Biochemist: The target is the tail terminator, with this sequence: MADSKRLQILKALTTHLETLVNYDVNGKVWRGRTRPADESDQPFICMFEMPPEYEDQADNLVSSMPWYIGLQGYIRPDKTHPTDPAHNFMAEVKQKLGELANDGGADRPGENFMLGGLVEDIEVDGGMCFEADETTNCCYFALKLTLTIAENLGDPYA

The starting minibinder is: SIREELKEVLEELKEEVEEFMEEYADQVEDEDIALMINFGYFLLRIINHMLRIIRKGKGDEERLEEMMEFIESLKEIFRKNRKRFER

Backbone model:
């Protein structure tokens, strides 16, 4: 059974992030999980998605559309400068995501380029870091990603 | 002031997100509604943290401007998607 195009993209993004070298998030990039994992699981990443913006199309038309994804990465705060670890974690995640925009030059096969061609564009916007909230002992970053995707409403597997 | 403007934006968006989540809480079998509610948790965590910064009198003007830009982009996304479920 093949995954839908949307799920293929989410899985590819998850797998890509799980290969971070300086932060062990293997098996800890969670999609759709509303409650953070236990503090002992840090560092970890939570991924949140909006529905793609294609609902106004009346027929099976393929078109490019934005798809917004929020990332929150949690990490142990520093005792002296509490949010510094979140800033470093966010920077590494941004760098990792930036690899997806690197085509490796004109003649190089782009195995990671645009998630292996699954998306037309990836944009990482700003980002903010926060101290631990009252419910966790982790500081965290929040990022907004905008993926540009093409999806056939009559065939979600294409 | 930017501090007062940001506070107003955050409080207004907080109410909108909370109202959506409460109104649609029993319809999560609809995948798009479930996604909107999950994104609502992402938004509320950010909104509540920004409000704490503002209420403690923290954040210089540059920081507050960054907060405004970030939350305004998220607000636009939420409101655009919210319209799909109105009435």
């Amino acid at each position: 059974m093949a995954d839908s195009k949307r799920l293929q993209i989410l899985k590819a993004l998850t797998t890509h992030l799980e290969t971070l070298v300086n932060y062990d998030v293997n098996g800890k990039v969670w999609r759709g999980r509303t409650r953070p994992a236990d503090e002992s699981d840090q560092p970890f990443i939570c991924m949140f998605e909006m529905p793609p913006e294609y609902e106004d199309q009346a027929d099976n038309l393929v078109s490019s559309m934005p798809w917004y994804i929020g990332l929150q990465g949690y990490i142990r705060p520093d005792k002296t400068h509490p949010t510094d670890p979140a800033h470093n974690f966010m920077a590494e995640v941004k760098q990792k995501l930036g690899e997806l925009a690197n085509d490796g030059g004109a003649d190089r096969p782009g195995e990671n380029f645009m998630l292996g061609g699954l998306v037309e564009d990836i944009e990482v916007d700003g980002g903010m870091c926060f101290e631990a909230d009252e419910t966790t002992n982790c500081c965290y970053f929040a990022l907004k990603l905008t993926l540009t995707i093409a999806e056939n409403l009559g065939d979600p597997y294409a | 002031s930017i501090r007062e403007e940001l506070k107003e934006v955050l409080e207004e968006l907080k109410e909108e997100v909370e109202e959506f989540m409460e109104e649609y809480a029993d319809q999560v079998e609809d995948e798009d509604i479930a996604l909107m509610i999950n994104f609502g948790y992402f938004l509320l965590r950010i909104i509540n943290h920004m409000l704490r910064i503002i209420r403690k009198g923290k954040g210089d003007e540059e920081r507050l401007e960054e907060m405004m830009e970030f939350i305004e982009s998220l607000k636009e996304i939420f409101r655009k998607n919210r319209k799909r479920f109105e009435r």

Structural biologist: All structures and binding outcomes here are computed predictions, not measurements.

Biochemist: What is your best estimate: does the binder replacement F70L strengthen, weaken or preserve binding?

Structural biologist: It greatly weakens predicted binding, so the starting design remains the baseline. Phe70, on binder helix 3, rests against the target's Gly127, Met128 and Ala142. Leucine reaches only Met128, and is probably too small to cover this patch.

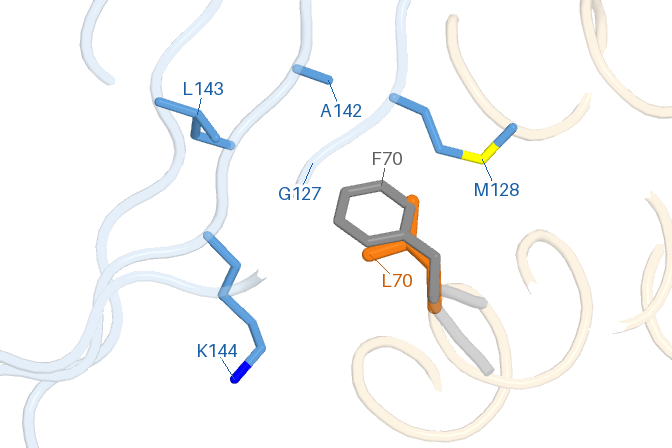
F70L beside target Gly127, Met128 and Ala142, with the old side chain gray, the new one orange and target residues blue. Each close-up shows one of several predicted models, with close polar atoms joined by dashes; the text counts only contacts that most of the models share.

Biochemist: Does L35I/R45T/F78W favour or disfavour binding?

Structural biologist: It favours binding in the model and becomes the baseline. On binder helix 2, Ile35 keeps leucine's contacts with target Glu49 and Pro51 and adds Met50. Thr45 gives up arginine's hydrogen bonds to target Gln72 and Tyr74, but lies against Gln72 and Tyr140, its backbone hydrogen-bonding to the latter. Trp78, on helix 3, makes no lasting target contact. No single replacement can be credited.

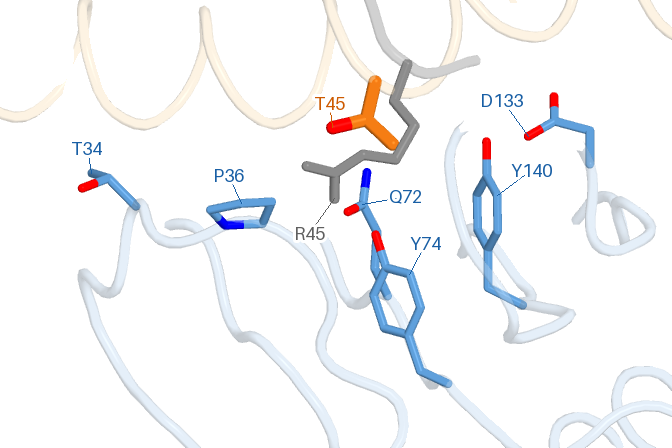
R45T with target Gln72, Tyr74 and Tyr140.

Biochemist: Does the N81H mutant bind more tightly or more loosely than that baseline?

Structural biologist: Neither; it is predicted to bind about as well and is not kept. On binder helix 3, histidine retains asparagine's contact with target Pro51 and adds packing and a hydrogen bond to Glu53. These extra loop contacts bring no evident benefit.

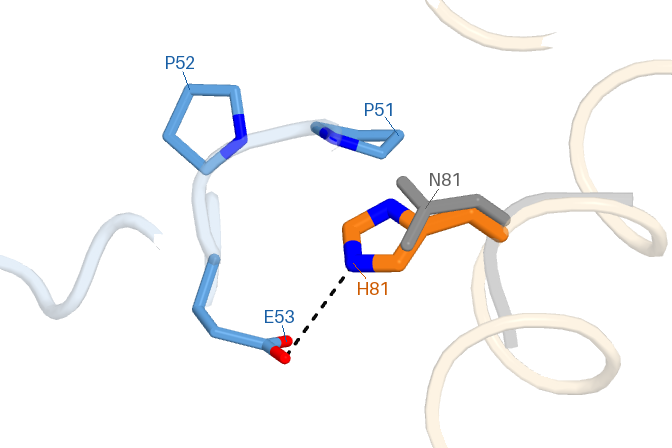
N81H with target Pro51, Pro52 and Glu53.

Biochemist: Does F42D/R52Y/I77F weaken the interaction?

Structural biologist: Yes, severely in the prediction, and no reliable bound arrangement emerges. In the baseline, binder Phe42 sits among target Phe48, Met50, Gly70 and Gln72, Arg52 forms a salt bridge with target Asp133, and Ile77 meets target Tyr68. Burying aspartate in the largely nonpolar site of Phe42 could be costly, though the other replacements may contribute.

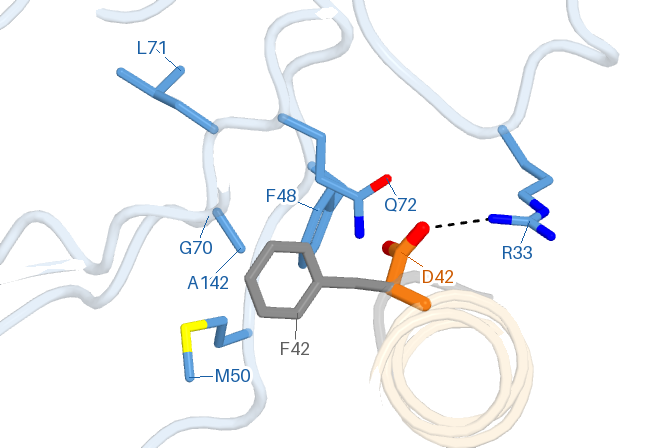
F42D with target Phe48, Met50, Gly70 and Gln72.

Biochemist: How do you estimate F42I/H49Y/L74D affects binding?

Structural biologist: It weakens it greatly, by this prediction. The mutant cannot be placed with confidence, so its contacts are unknown. It removes the binder's Phe42 ring, replaces His49, which hydrogen-bonds to target Tyr140 and the Glu131 backbone, and puts a charge where Leu74 grazes target Met50 and Lys144. Any of these could matter.

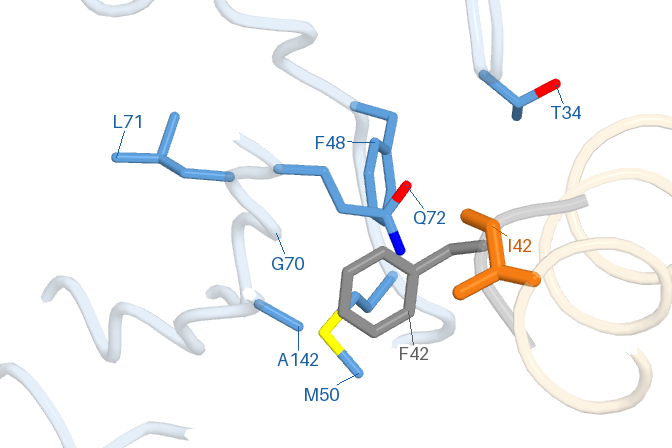
F42I with target Phe48, Met50, Gly70 and Gln72.

Biochemist: Comment on whether N38D/H49L/F70R favours or disfavours binding.

Structural biologist: It strongly disfavours modelled binding, and the binder shifts. Its Asp38 keeps asparagine's contacts, while Leu49 still touches target Phe130 and Tyr140 but lacks histidine's hydrogen bonds. Arg70 gains a salt bridge to target Asp125 and a hydrogen bond to the Gly127 backbone, but leaves Ala142. The new polar contacts apparently cannot offset the losses.

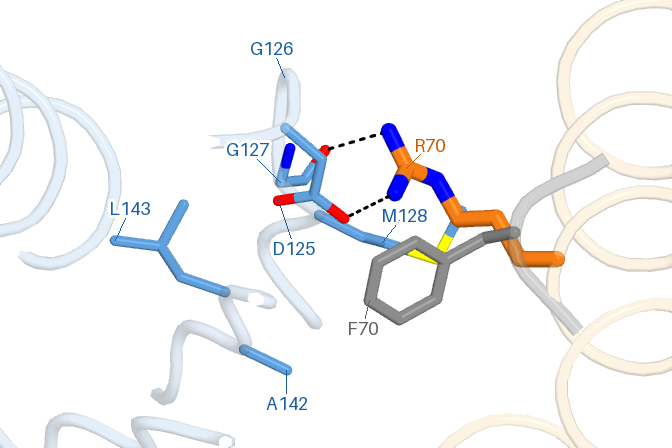
F70R with target Asp125, Gly127, Met128 and Ala142.

Biochemist: Is H49F/I53G/F70H a tighter or looser binder than the baseline?

Structural biologist: Far looser, as computed, with no dependable placement on the target. Phenylalanine cannot supply the hydrogen bonds of binder His49, glycine removes the Ile53 side chain that leans on target Phe130, and histidine is smaller and more polar than binder Phe70. Their separate effects are unresolved.

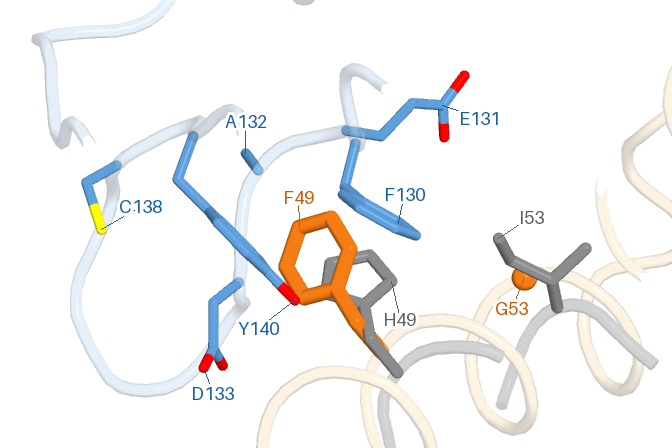
H49F and I53G with target Phe130, Glu131 and Tyr140.

Biochemist: Does N38Y/I46Y/R84Q weaken the interaction?

Structural biologist: Yes, the predicted loss is large. Binder Asn38 contacts target Phe48 and hydrogen-bonds to the Glu49 backbone, whereas Tyr38 meets target Thr34 instead. Tyr46 keeps isoleucine's contact with target Ala142, adding Phe130 and a hydrogen bond to Gln72. Gln84 loses only a glancing contact. Meanwhile, binder Phe42 leaves target Met50 and Gly70, suggesting that the bulky tyrosines unseat helix 2.

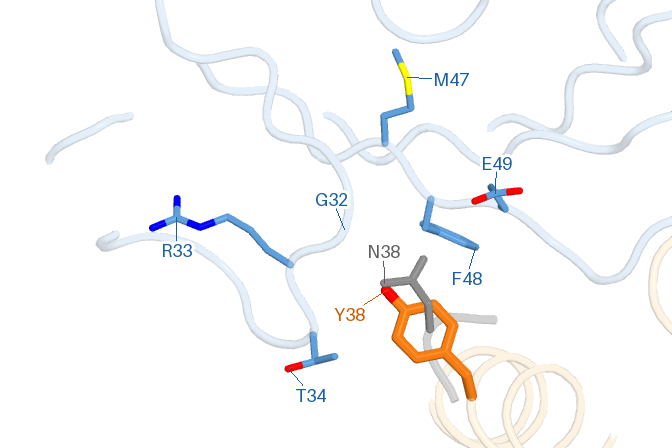
N38Y with target Thr34, Phe48 and Glu49.

Biochemist: Would you expect E66I/M67D/F70Y to strengthen, weaken or preserve binding?

Structural biologist: It is expected to weaken it greatly, and no convincing complex emerges. In the baseline, these helix 3 positions all touch target Met128. Aspartate's charge or tyrosine's hydroxyl may suit that nonpolar patch poorly, but neither is tested alone.

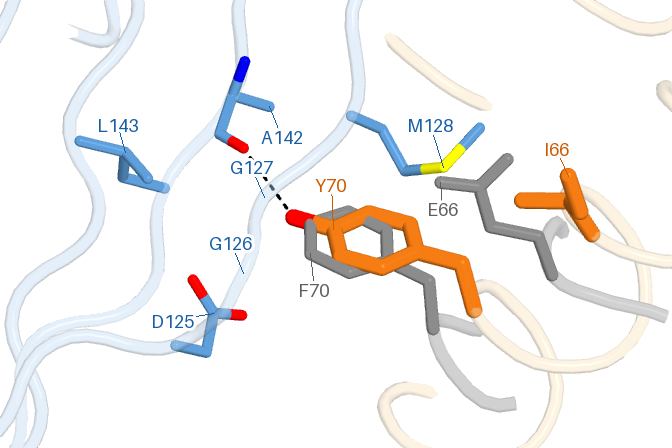
F70Y and E66I with target Gly127, Met128 and Ala142.

Biochemist: Does H49I alone favour or disfavour binding?

Structural biologist: It disfavours predicted binding. Isoleucine still nestles against target Phe130 and Tyr140, but cannot hydrogen-bond to Tyr140 or the Glu131 backbone. Binder Thr45 also loses its packing against target Tyr140. This suggests that nonpolar contact alone serves position 49 less well.

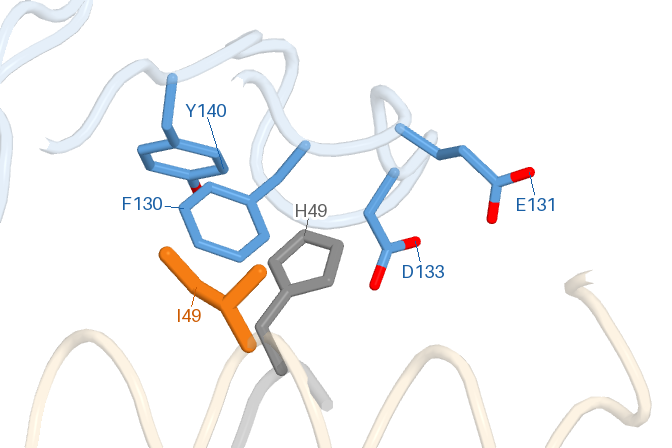
H49I with target Phe130, Glu131 and Tyr140.

Biochemist: Does Y41I/K80D/N81M bind more tightly or more loosely than the baseline?

Structural biologist: More loosely, in the model. Binder Ile41 preserves the contact with target Thr34, and Met81 spreads over target Met50, Pro51 and Glu53. However, Asp80 replaces lysine's salt bridge to that glutamate with a nearby negative charge. Repulsion is a plausible cause, although it is not isolated here.

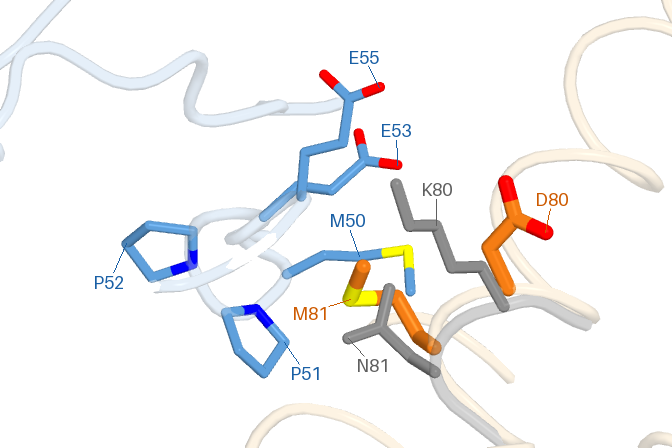
N81M and K80D with target Met50, Pro51 and Glu53.

Biochemist: Does R52E weaken the interaction?

Structural biologist: Yes, the computed interaction is much weaker. Arg52, on binder helix 2, lies against target Asp133 and Thr135 and pairs with the aspartate's charge. Glutamate makes no stable contact, probably because this acidic target loop repels it.

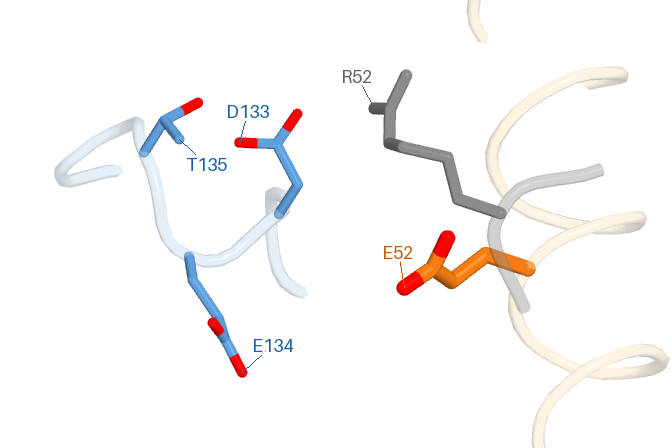
R52E with target Asp133, Glu134 and Thr135.

Biochemist: What is your estimate for R63H?

Structural biologist: Predicted binding weakens sharply. Arg63 reaches from binder helix 3 to hydrogen-bond with the backbone of target Cys129. Histidine seems too short and merely brushes target Met128. Salt bridges from binder Arg52 and Lys56 to target Asp133 and Glu134 also disappear.

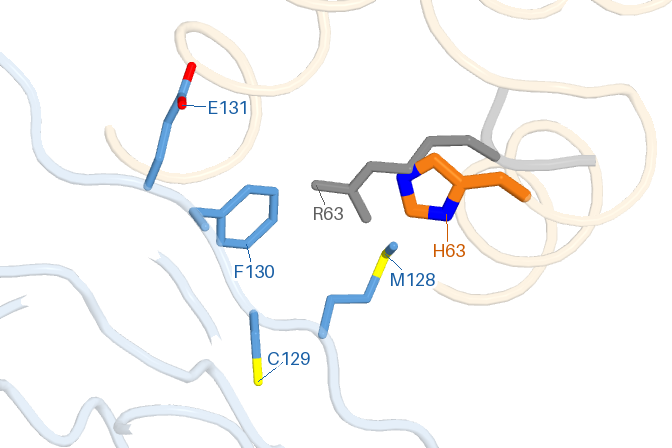
R63H with target Met128 and Cys129.

Biochemist: Comment on how F39R/F42V/I46L affects binding.

Structural biologist: It heavily disfavours modelled binding and leaves the binder's position uncertain. In the baseline, binder Phe39 covers target Met50 and Pro51, Phe42 lies across the target's strands, and Ile46 meets target Ala142. Adding a charge and reshaping this nonpolar face of helix 2 probably spoils its fit.

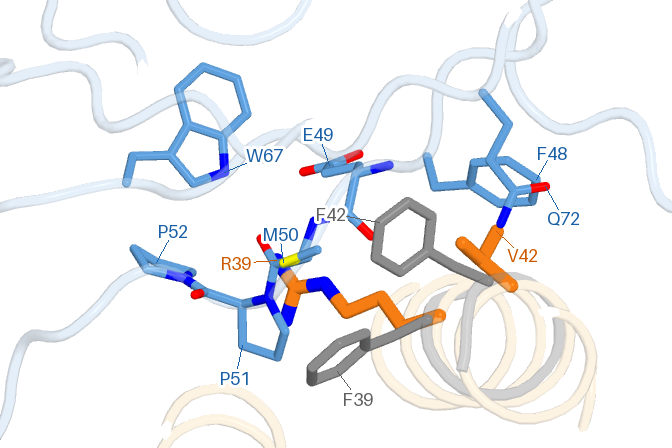
F42V and F39R, laid onto the baseline's pose, with target Phe48, Met50, Pro51 and Gln72.

Biochemist: Does H49L/I53F/L74W hold the target more tightly or more loosely than the baseline?

Structural biologist: More loosely, by prediction. Binder Trp74 gains packing against target Gly70 and Lys144, but Leu49 forfeits histidine's hydrogen bonds, and Phe53 loses isoleucine's contact with target Phe130. Binder Phe42 also loses contact with target Met50 and its backbone hydrogen bond to target Gln72. The cost may be shared among the replacements.

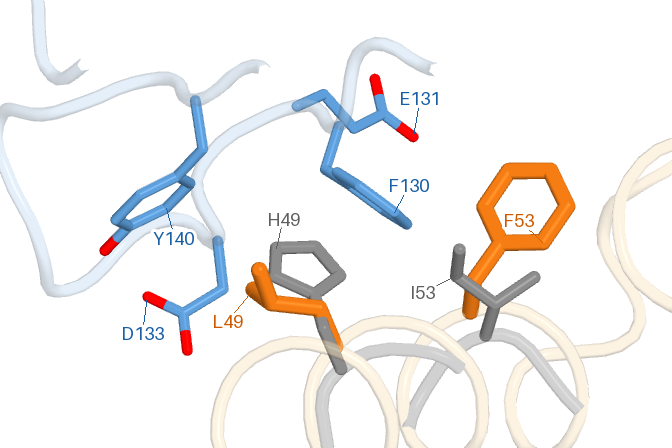
H49L and I53F with target Phe130, Glu131 and Tyr140.

Biochemist: Does H49S weaken the interaction?

Structural biologist: No, the predicted interaction tightens, and this becomes the baseline. Serine keeps the contact with target Phe130 and the hydrogen bond to Tyr140, while giving up the bond to the Glu131 backbone. Since isoleucine fares worse than histidine, a small polar partner for target Tyr140 seems to suit this site. The contacts alone do not explain why serine beats histidine.

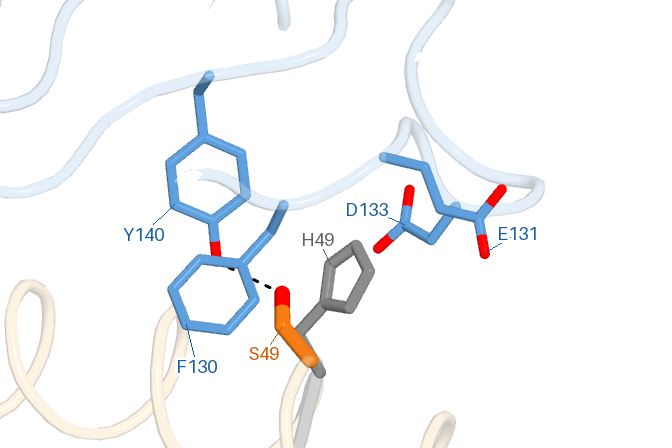
H49S with target Phe130, Glu131 and Tyr140.

Biochemist: Which design is best overall?

Structural biologist: The one carrying L35I/R45T/H49S/F78W, predicted to bind far better than the start: SIREELKEVLEELKEEVEEFMEEYADQVEDEDIAIMINFGYFLLTIINSMLRIIRKGKGDEERLEEMMEFIESLKEIWRKNRKRFER

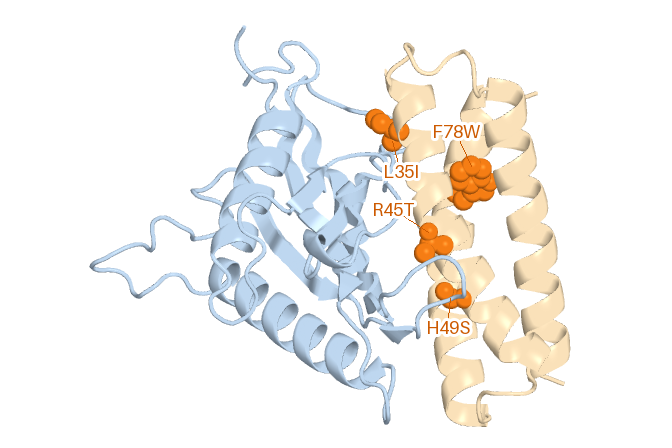
The whole final complex, with the target pale blue, the binder pale orange and side chains that differ from the start as orange spheres.

Biochemist: What does this target want from a binder?

Structural biologist: The predictions favour a nonpolar face on binder helices 2 and 3, laid across the target's strands and adjoining loops. Binder position 70 prefers phenylalanine to leucine against target Met128 and Ala142. Combined replacements also support, less directly, Ile35 and Phe39 by target Met50 and Pro51, Phe42 by target Phe48, Ile46 and Ile53 by target Phe130, and Met67 by target Met128.

Around that face, they favour specific polar partners: binder Arg63 for the target's Cys129 backbone, Arg52 for target Asp133, Ser49 and possibly Thr45 for target Tyr140, and probably Lys80 for target Glu53. They argue against acidic residues facing those acidic loops, a purely nonpolar side chain at 49 and a shorter one at 63. More tentatively, avoid new charges within the nonpolar face and bulky rings at 38 and 46.